Binder mutants against 7,8-dihydroneopterin aldolase

The target is 7,8-dihydroneopterin aldolase from Bacteroidales: MTTTIEINRLRLYAFHGVLPREREVGNEFEVTLHLECDMTEAMTCDRLDGTVSYADVIELVKAEMAVPSQLLEHVAWRIKSAVERDLPKVTGGYIKVAKLRPPVTAQLESAAVTLKWNNNG

The starting minibinder is: GFALKNALYGMIASALNKGEASKDPEERAALSKKFNDVMHILFVRLLPREANAETEETKQFVEEMFAKLKVLGKRIAAAVN

Computed backbone of the complex, before any changes:
């Protein structure tokens, strides 16, 4: 049995970017995660140790976002890698990292990268 | 000109001071939005001036503005994260 934990549009200020000035000044980001988990024990027994805590997911994302990267693809990869390392009950999902109002001469609200994966097992 | 860009920086700094004093989550979220909007405008305007700077005065102004924005960005991160 599989359920999904959702973290929707987590707002964080961070220093990712290809431009050196972006890494100096920073930007606002939104991170969305949908993580697929086997939470049978949490659902059937009302036990925290049988689930993935959304609070743990948020702290993991905050930690990875605090370390600057140049590419949003790399940020998404680092978050996925941290999820796999620290939250082994997660079997797949997606991670979207959006940079709000990027420093380009265009009218847009954000530019984003989405990484999707499934551990076929 | 220079006076307008300094005024916009002052507006960001003032909003940040008010937001750092606030314990209301809605006020802190509003700080982030205001900062992001103004920073986008300043960023978009300063990058071309840096790329096309031909006088020492312009180069120095752009450096000073980015130095201020760097400090402000760190303050925003501390306030909202």
């Amino acid at each position: 049995m599989t359920t999904t934990i959702e973290i929707n549009r987590l707002r964080l200020y961070a220093f990712h970017g290809v431009l050196p000035r972006e890494r100096e000044v920073g930007n606002e980001f939104e991170v969305t995660l949908h993580l697929e988990c086997d939470m049978t024990e949490a659902m059937t027994c009302d036990r925290l140790d049988g689930t993935v805590s959304y609070a743990d997911v948020i702290e993991l994302v905050k930690a990875e976002m605090a370390v600057p990267s140049q590419l949003l693809e790399h940020v998404a990869w680092r978050i996925k890698s941290a999820v796999e390392r620290d939250l082994p009950k997660v079997t797949g999902g997606y991670i979207k990292v959006a940079k709000l109002r990027p420093p380009v001469t265009a009218q847009l609200e954000s530019a984003a990268v989405t990484l999707k994966w499934n551990n076929n097992g | 000109g220079f006076a307008l860009k300094n005024a916009l920086y002052g507006m960001i700094a003032s909003a940040l001071n008010k937001g750092e004093a606030s314990k209301d989550p809605e006020e802190r979220a509003a700080l982030s939005k205001k900062f992001n909007d103004v920073m986008h405008i300043l960023f978009v305007r300063l990058l071309p001036r840096e790329a096309n700077a031909e006088t020492e005065e312009t180069k120095q102004f752009v450096e000073e503005m980015f130095a201020k924005l760097k400090v402000l960005g760190k303050r925003i991160a501390a306030a909202v994260n």

All structures and binding outcomes here are computed rather than measured.

The binder's Ser32, on its second helix, hydrogen-bonds to the target's Glu28. How would binding shift with lysine in place of Ser32?

Prediction: It would likely weaken, so the starting design remains the running best. Lysine forms a salt bridge with Glu28 but approaches the target's Arg11, and two polar links to the target's Arg101 disappear. Repulsion between positive charges may outweigh the new pairing.

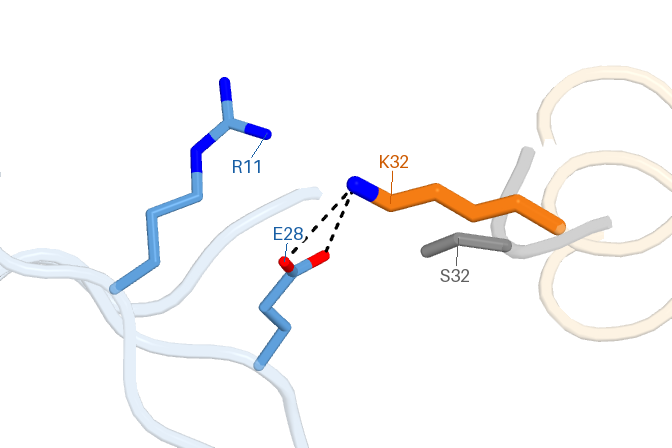
Lysine (orange) in place of Ser32 (gray, overlaid on the new pose), with target Arg11 and Glu28 (blue). These views use one predicted model apiece and draw its polar contacts as dashes; the text counts only contacts that most of the models share.

The binder's Asn36 rests against the target's Glu28. Is binding lost with aspartate in place of Asn36?

Prediction: No, it should be preserved, but a tie leaves the running best unchanged. Aspartate brings a like charge near Glu28, and the binder's His40 loses both its hydrogen bonds to the target. The contacts do not explain this tolerance.

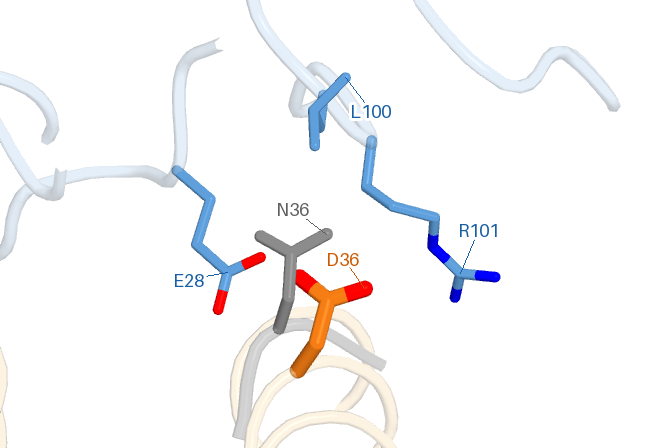
Aspartate in place of Asn36, with target Glu28, Leu100 and Arg101.

On the binder's third helix, Leu69 touches the target's Val25. Should a mutant with lysine in place of Leu69 bind worse than the running best?

Prediction: Yes, it should bind far worse. Lysine still touches Val25 and adds a hydrogen bond to the target's Tyr13, but that probably cannot repay the cost of holding a charge against a nonpolar surface.

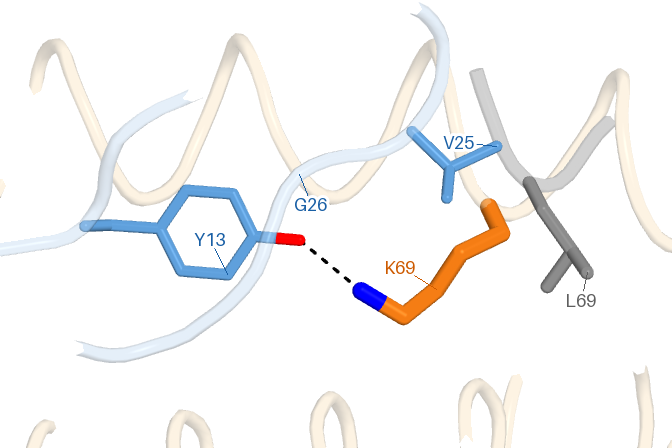
Lysine in place of Leu69, with target Tyr13 and Val25.

The binder's His40 lies against the target's Arg101, hydrogen-bonding to it and to the Pro102 backbone, while the binder's Glu63 pairs with the target's Arg21. With tyrosine in place of His40 and leucine in place of Glu63, does the mutant bind better or worse?

Prediction: Much worse binding is expected. No reliable bound arrangement emerges, and neither replacement can be blamed alone.

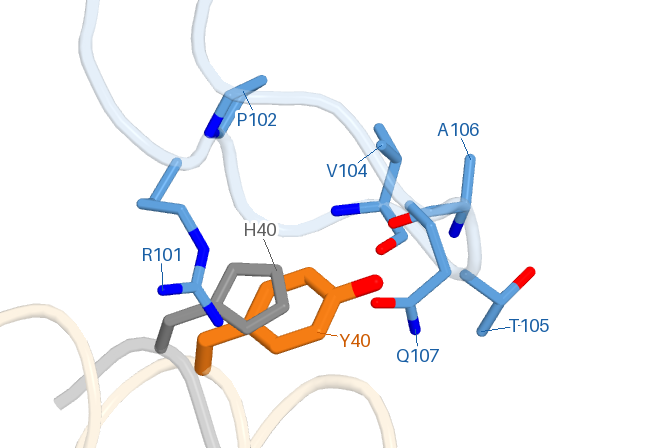
Tyrosine in place of His40, overlaid on the earlier pose, with target Arg101 and Pro102.

How would binding shift with just glutamate in place of His40, beside the target's Arg101 and Pro102?

Prediction: It would probably weaken. Despite its complementary charge, glutamate finds no lasting contact, and the binder's Asp37 loses its salt bridge to Arg101. The site seems to need histidine's fit more than a negative charge.

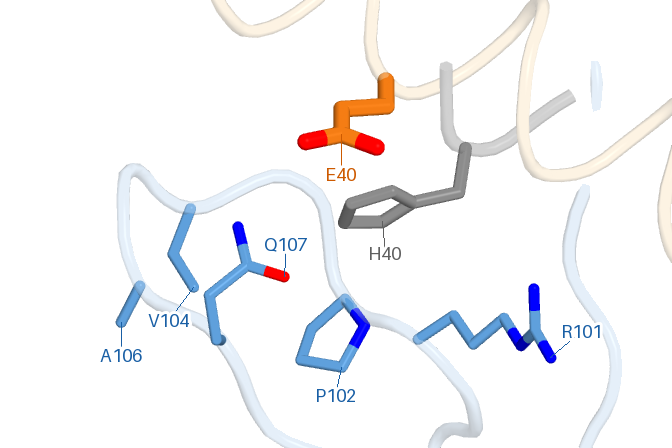
Glutamate in place of His40, with target Arg101, Pro102 and Val104.

The binder's Glu50 forms a salt bridge with the target's Arg21. Is binding lost with glutamine in place of Glu50?

Prediction: No, it is expected to hold. Glutamine hydrogen-bonds to Arg21, so a neutral polar partner apparently suffices.

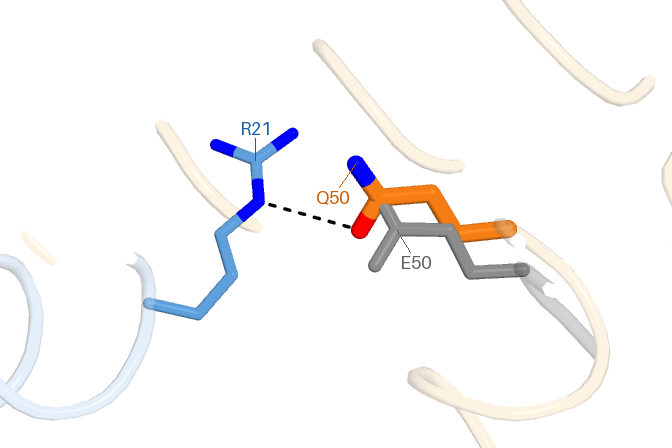
Glutamine in place of Glu50, with target Arg21.

Consider again the binder's histidine against the target's Arg101 and Pro102. Should a mutant with leucine in place of His40 bind worse than the running best?

Prediction: Yes, probably far worse. Leucine only grazes the target's Pro102 and Val104, and the binder's Phe43 and Leu47 lose packing. Histidine's flat, polar ring may help seat the whole helix.

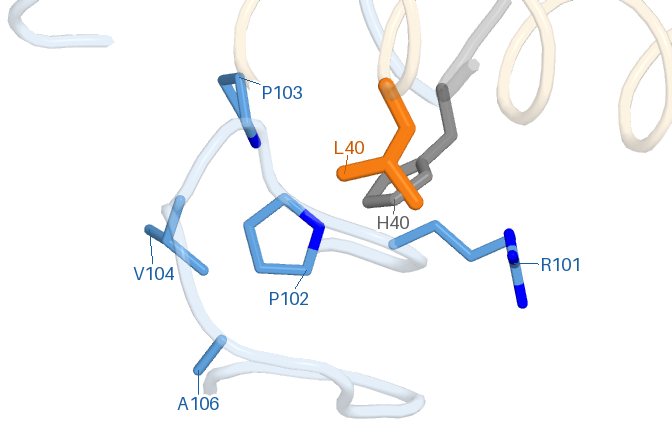
Leucine in place of His40, with target Arg101, Pro102 and Val104.

The binder's Glu63 pairs with the target's Arg21. Does the mutant with aspartate in place of Glu63 bind the target better or worse than the running best?

Prediction: Neither, it should be about the same. The shorter acid keeps the salt bridge, perhaps because arginine is long and flexible.

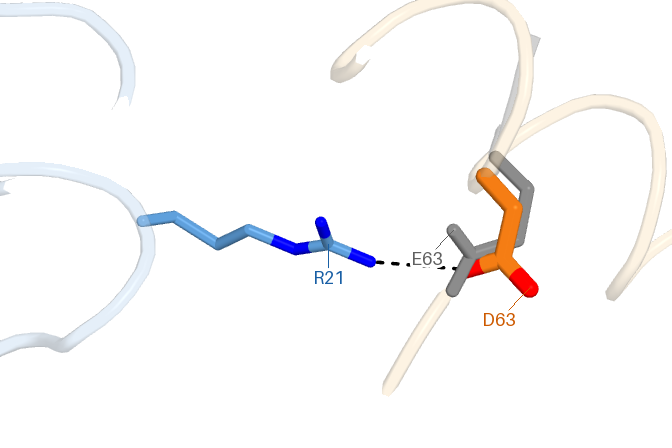
Aspartate in place of Glu63, with target Arg21.

The binder's Gly73 lightly brushes the target's Tyr13, Phe15 and Val25. How would binding shift with phenylalanine in place of Gly73?

Prediction: It would likely weaken sharply, and the binder cannot be placed with confidence. Glycine probably lets the helix approach so closely that no room remains for a ring.

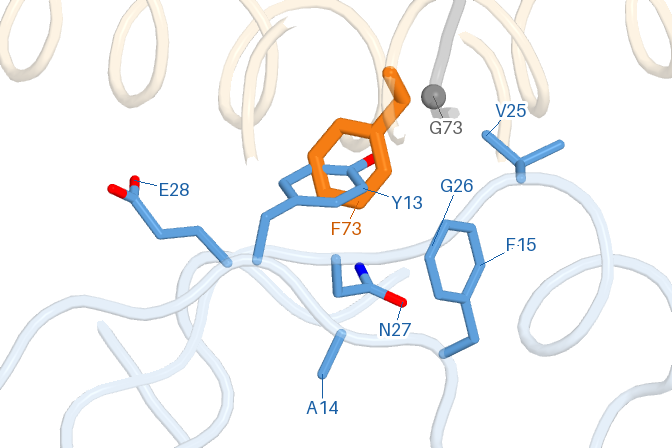
Phenylalanine in place of Gly73, overlaid on the earlier pose, with target Tyr13, Phe15 and Val25.

The binder's Lys70 leans on the target's Glu24. Is binding lost with arginine in place of Lys70?

Prediction: No, it should be preserved. Arginine makes the same contact, plausibly because it too is long and positive.

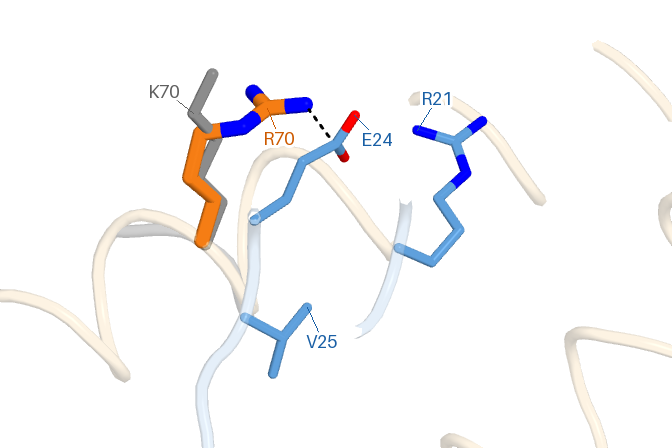
Arginine in place of Lys70, with target Arg21, Glu24 and Val25.

The binder's Glu63 pairs with the target's Arg21, and the binder's Phe66 covers that arginine and nearby Val25. Should a mutant with tryptophan in place of Glu63 and aspartate in place of Phe66 bind worse?

Prediction: Yes, it should bind much worse. Aspartate takes over the salt bridge, tryptophan finds no stable partner, and the binder's Leu47 leaves Arg21. Lost packing may be responsible, though this mutant cannot separate the two replacements.

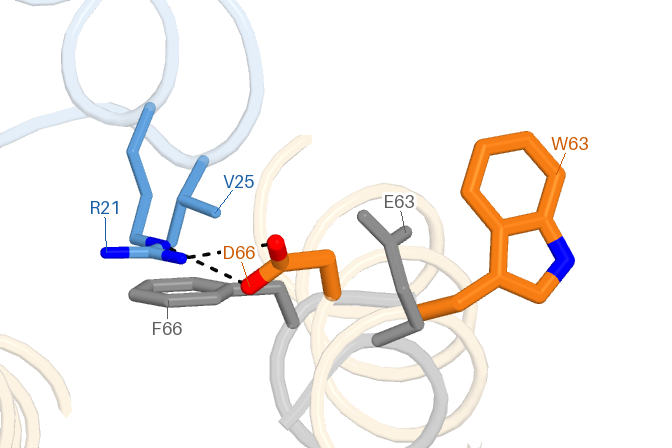
Tryptophan and aspartate in place of Glu63 and Phe66, with target Arg21 and Val25.

Return to the binder's lysine against the target's Glu24. Does the mutant with histidine in place of Lys70 bind better or worse?

Prediction: Neither, little change is expected. Histidine keeps the contact and adds a hydrogen bond to Glu24's backbone, suggesting that a full positive charge is optional.

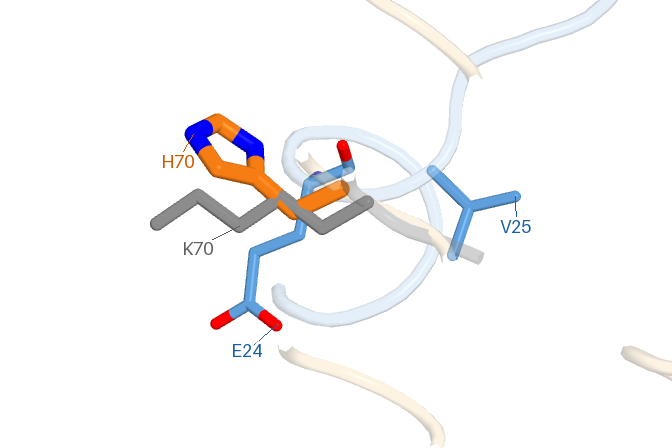
Histidine in place of Lys70, with target Glu24 and Val25.

How would binding shift with serine in place of Phe66, whose ring covers the target's Arg21 and Val25?

Prediction: It would probably fall steeply. Serine makes no persistent contact, and the binder's Phe43 and Leu47 lose packing too. The ring likely supports a cluster of side chains around Arg21.

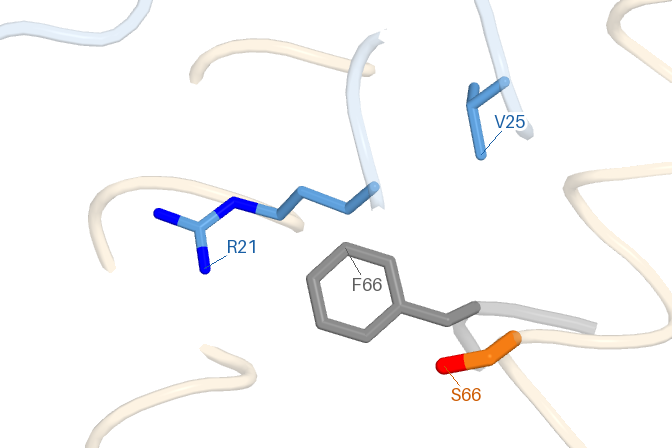
Serine in place of Phe66, with target Arg21 and Val25.

The binder's Asp37 forms a salt bridge with the target's Arg101. Is binding lost with tryptophan in place of Asp37?

Prediction: No, it should hold. Tryptophan only skims Arg101, and the binder's His40 loses its hydrogen bond to that arginine, so both polar links appear dispensable.

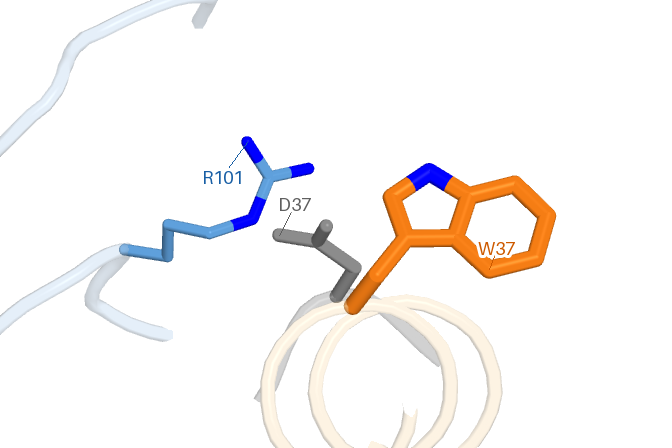
Tryptophan in place of Asp37, with target Arg101.

The binder's Val44 sits against the target's Pro103. Should a mutant with methionine in place of Val44 bind worse than the running best?

Prediction: No, it should bind better, and this mutant becomes the running best. Methionine touches both Pro103 and the adjoining Val104, so its longer, flexible chain probably covers more of this nonpolar target loop.

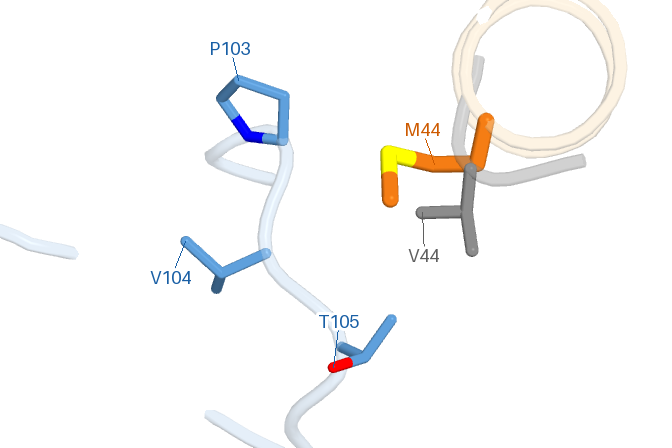
Methionine in place of Val44, with target Pro103, Val104 and Thr105.

In the new running best, Phe66 lies against the target's Arg21. Does the mutant with methionine in place of Phe66 bind better or worse?

Prediction: Worse, with a large drop expected. Methionine still touches Arg21, but the binder's Leu47 and Glu63 lose hold of it. Being nonpolar seems insufficient without the ring's broad, rigid face.

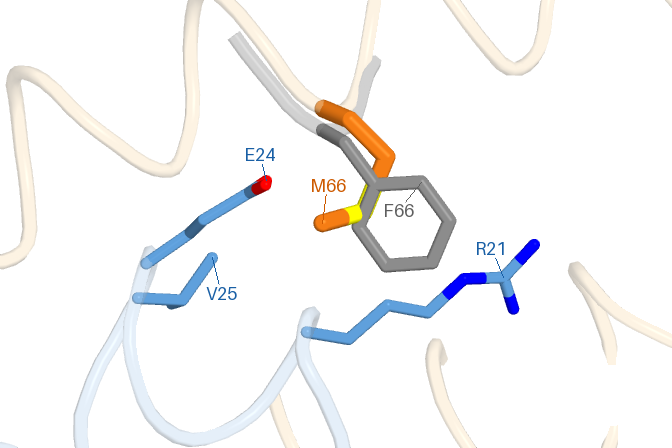
Methionine in place of Phe66, with target Arg21, Glu24 and Val25.

The binder's Lys74 scarcely reaches the target's Phe15. How would binding shift with glutamate in place of Lys74?

Prediction: It would probably not shift. Glutamate's contact is equally faint, so charge seems to matter little here.

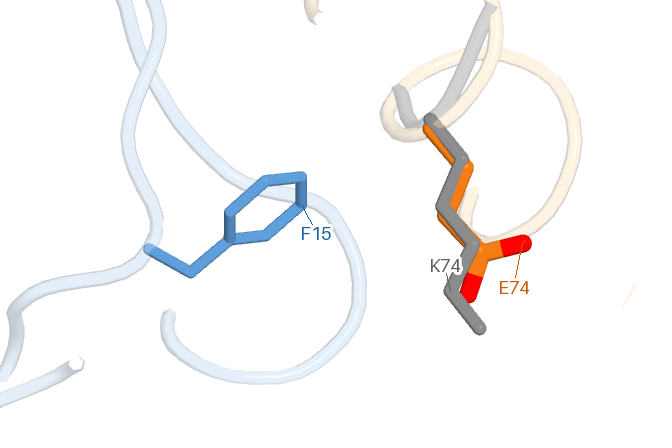
Glutamate in place of Lys74, with target Phe15.

The binder's Glu64 has no regular target partner, while its Ile76 meets the target's Tyr13. Is binding lost with serine in place of Glu64 and histidine in place of Ile76?

Prediction: No, a gain is expected, and both join Met44 in the running best. Serine stays unengaged and histidine keeps the Tyr13 contact. The binder's Phe35 and Met39 now meet the target's Tyr13 and Val25 respectively, although Met44 slips off the target's Val104. Closer packing around Tyr13 may help, but neither replacement earns the credit alone.

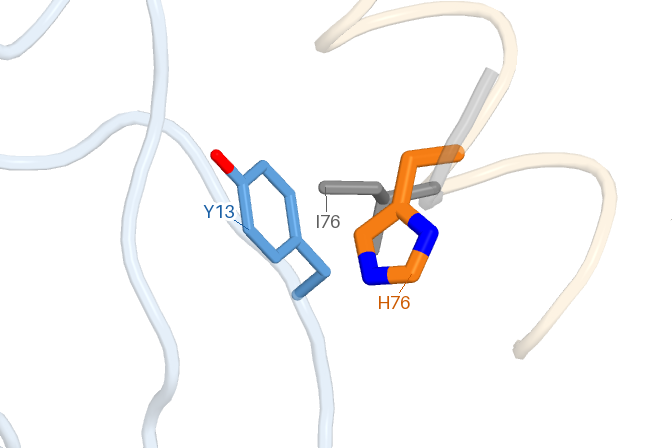
Histidine in place of Ile76, with target Tyr13.

Lys5, on the binder's first helix, makes no lasting target contact. Should a mutant with glutamate in place of Lys5 bind worse than the running best?

Prediction: No, it should bind better, and the replacement is kept. Glutamate has no steady partner either, though the binder's Asn36 gains contact with the target's Arg101, and Met44 regains the target's Val104. The effect seems indirect, and the contacts do not reveal its cause.

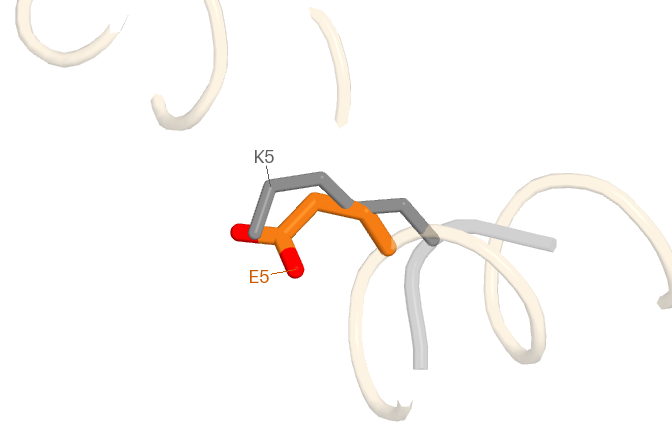
Glutamate in place of Lys5, with no target residue near enough to draw.

The best design overall carries Glu5, Met44, Ser64 and His76, and is predicted to bind far better than the start: GFALENALYGMIASALNKGEASKDPEERAALSKKFNDVMHILFMRLLPREANAETEETKQFVESMFAKLKVLGKRHAAAVN

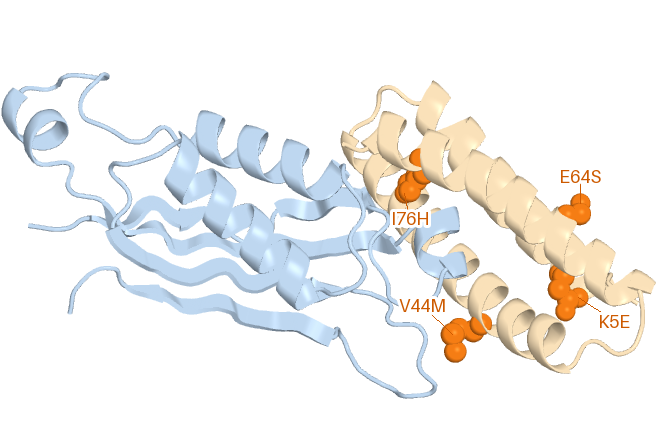
The final complex, with the target pale blue, the binder pale orange and the replaced side chains as orange spheres.

What, then, does this target want from a binder? The predictions favor close packing by the binder's second and third helices. They favor phenylalanine at 66, alongside Phe43 and Leu47, around the target's Arg21, and histidine at 40 against the target's Arg101. They also favor nonpolar leucine at 69 on the target's Val25, tiny glycine at 73, and methionine at 44 across the target's Pro103 and Val104. Histidine at 76, on the target's Tyr13, is favored together with serine at 64, as is glutamate at 5, away from the interface.

The predictions allow more freedom at binder positions 36, 37, 50, 70 and 74, and accept either acid at 63. They argue against lysine at 32 or 69, a bulky ring at 73, and giving up His40 or Phe66, even when a new salt bridge or hydrogen bond comes in exchange.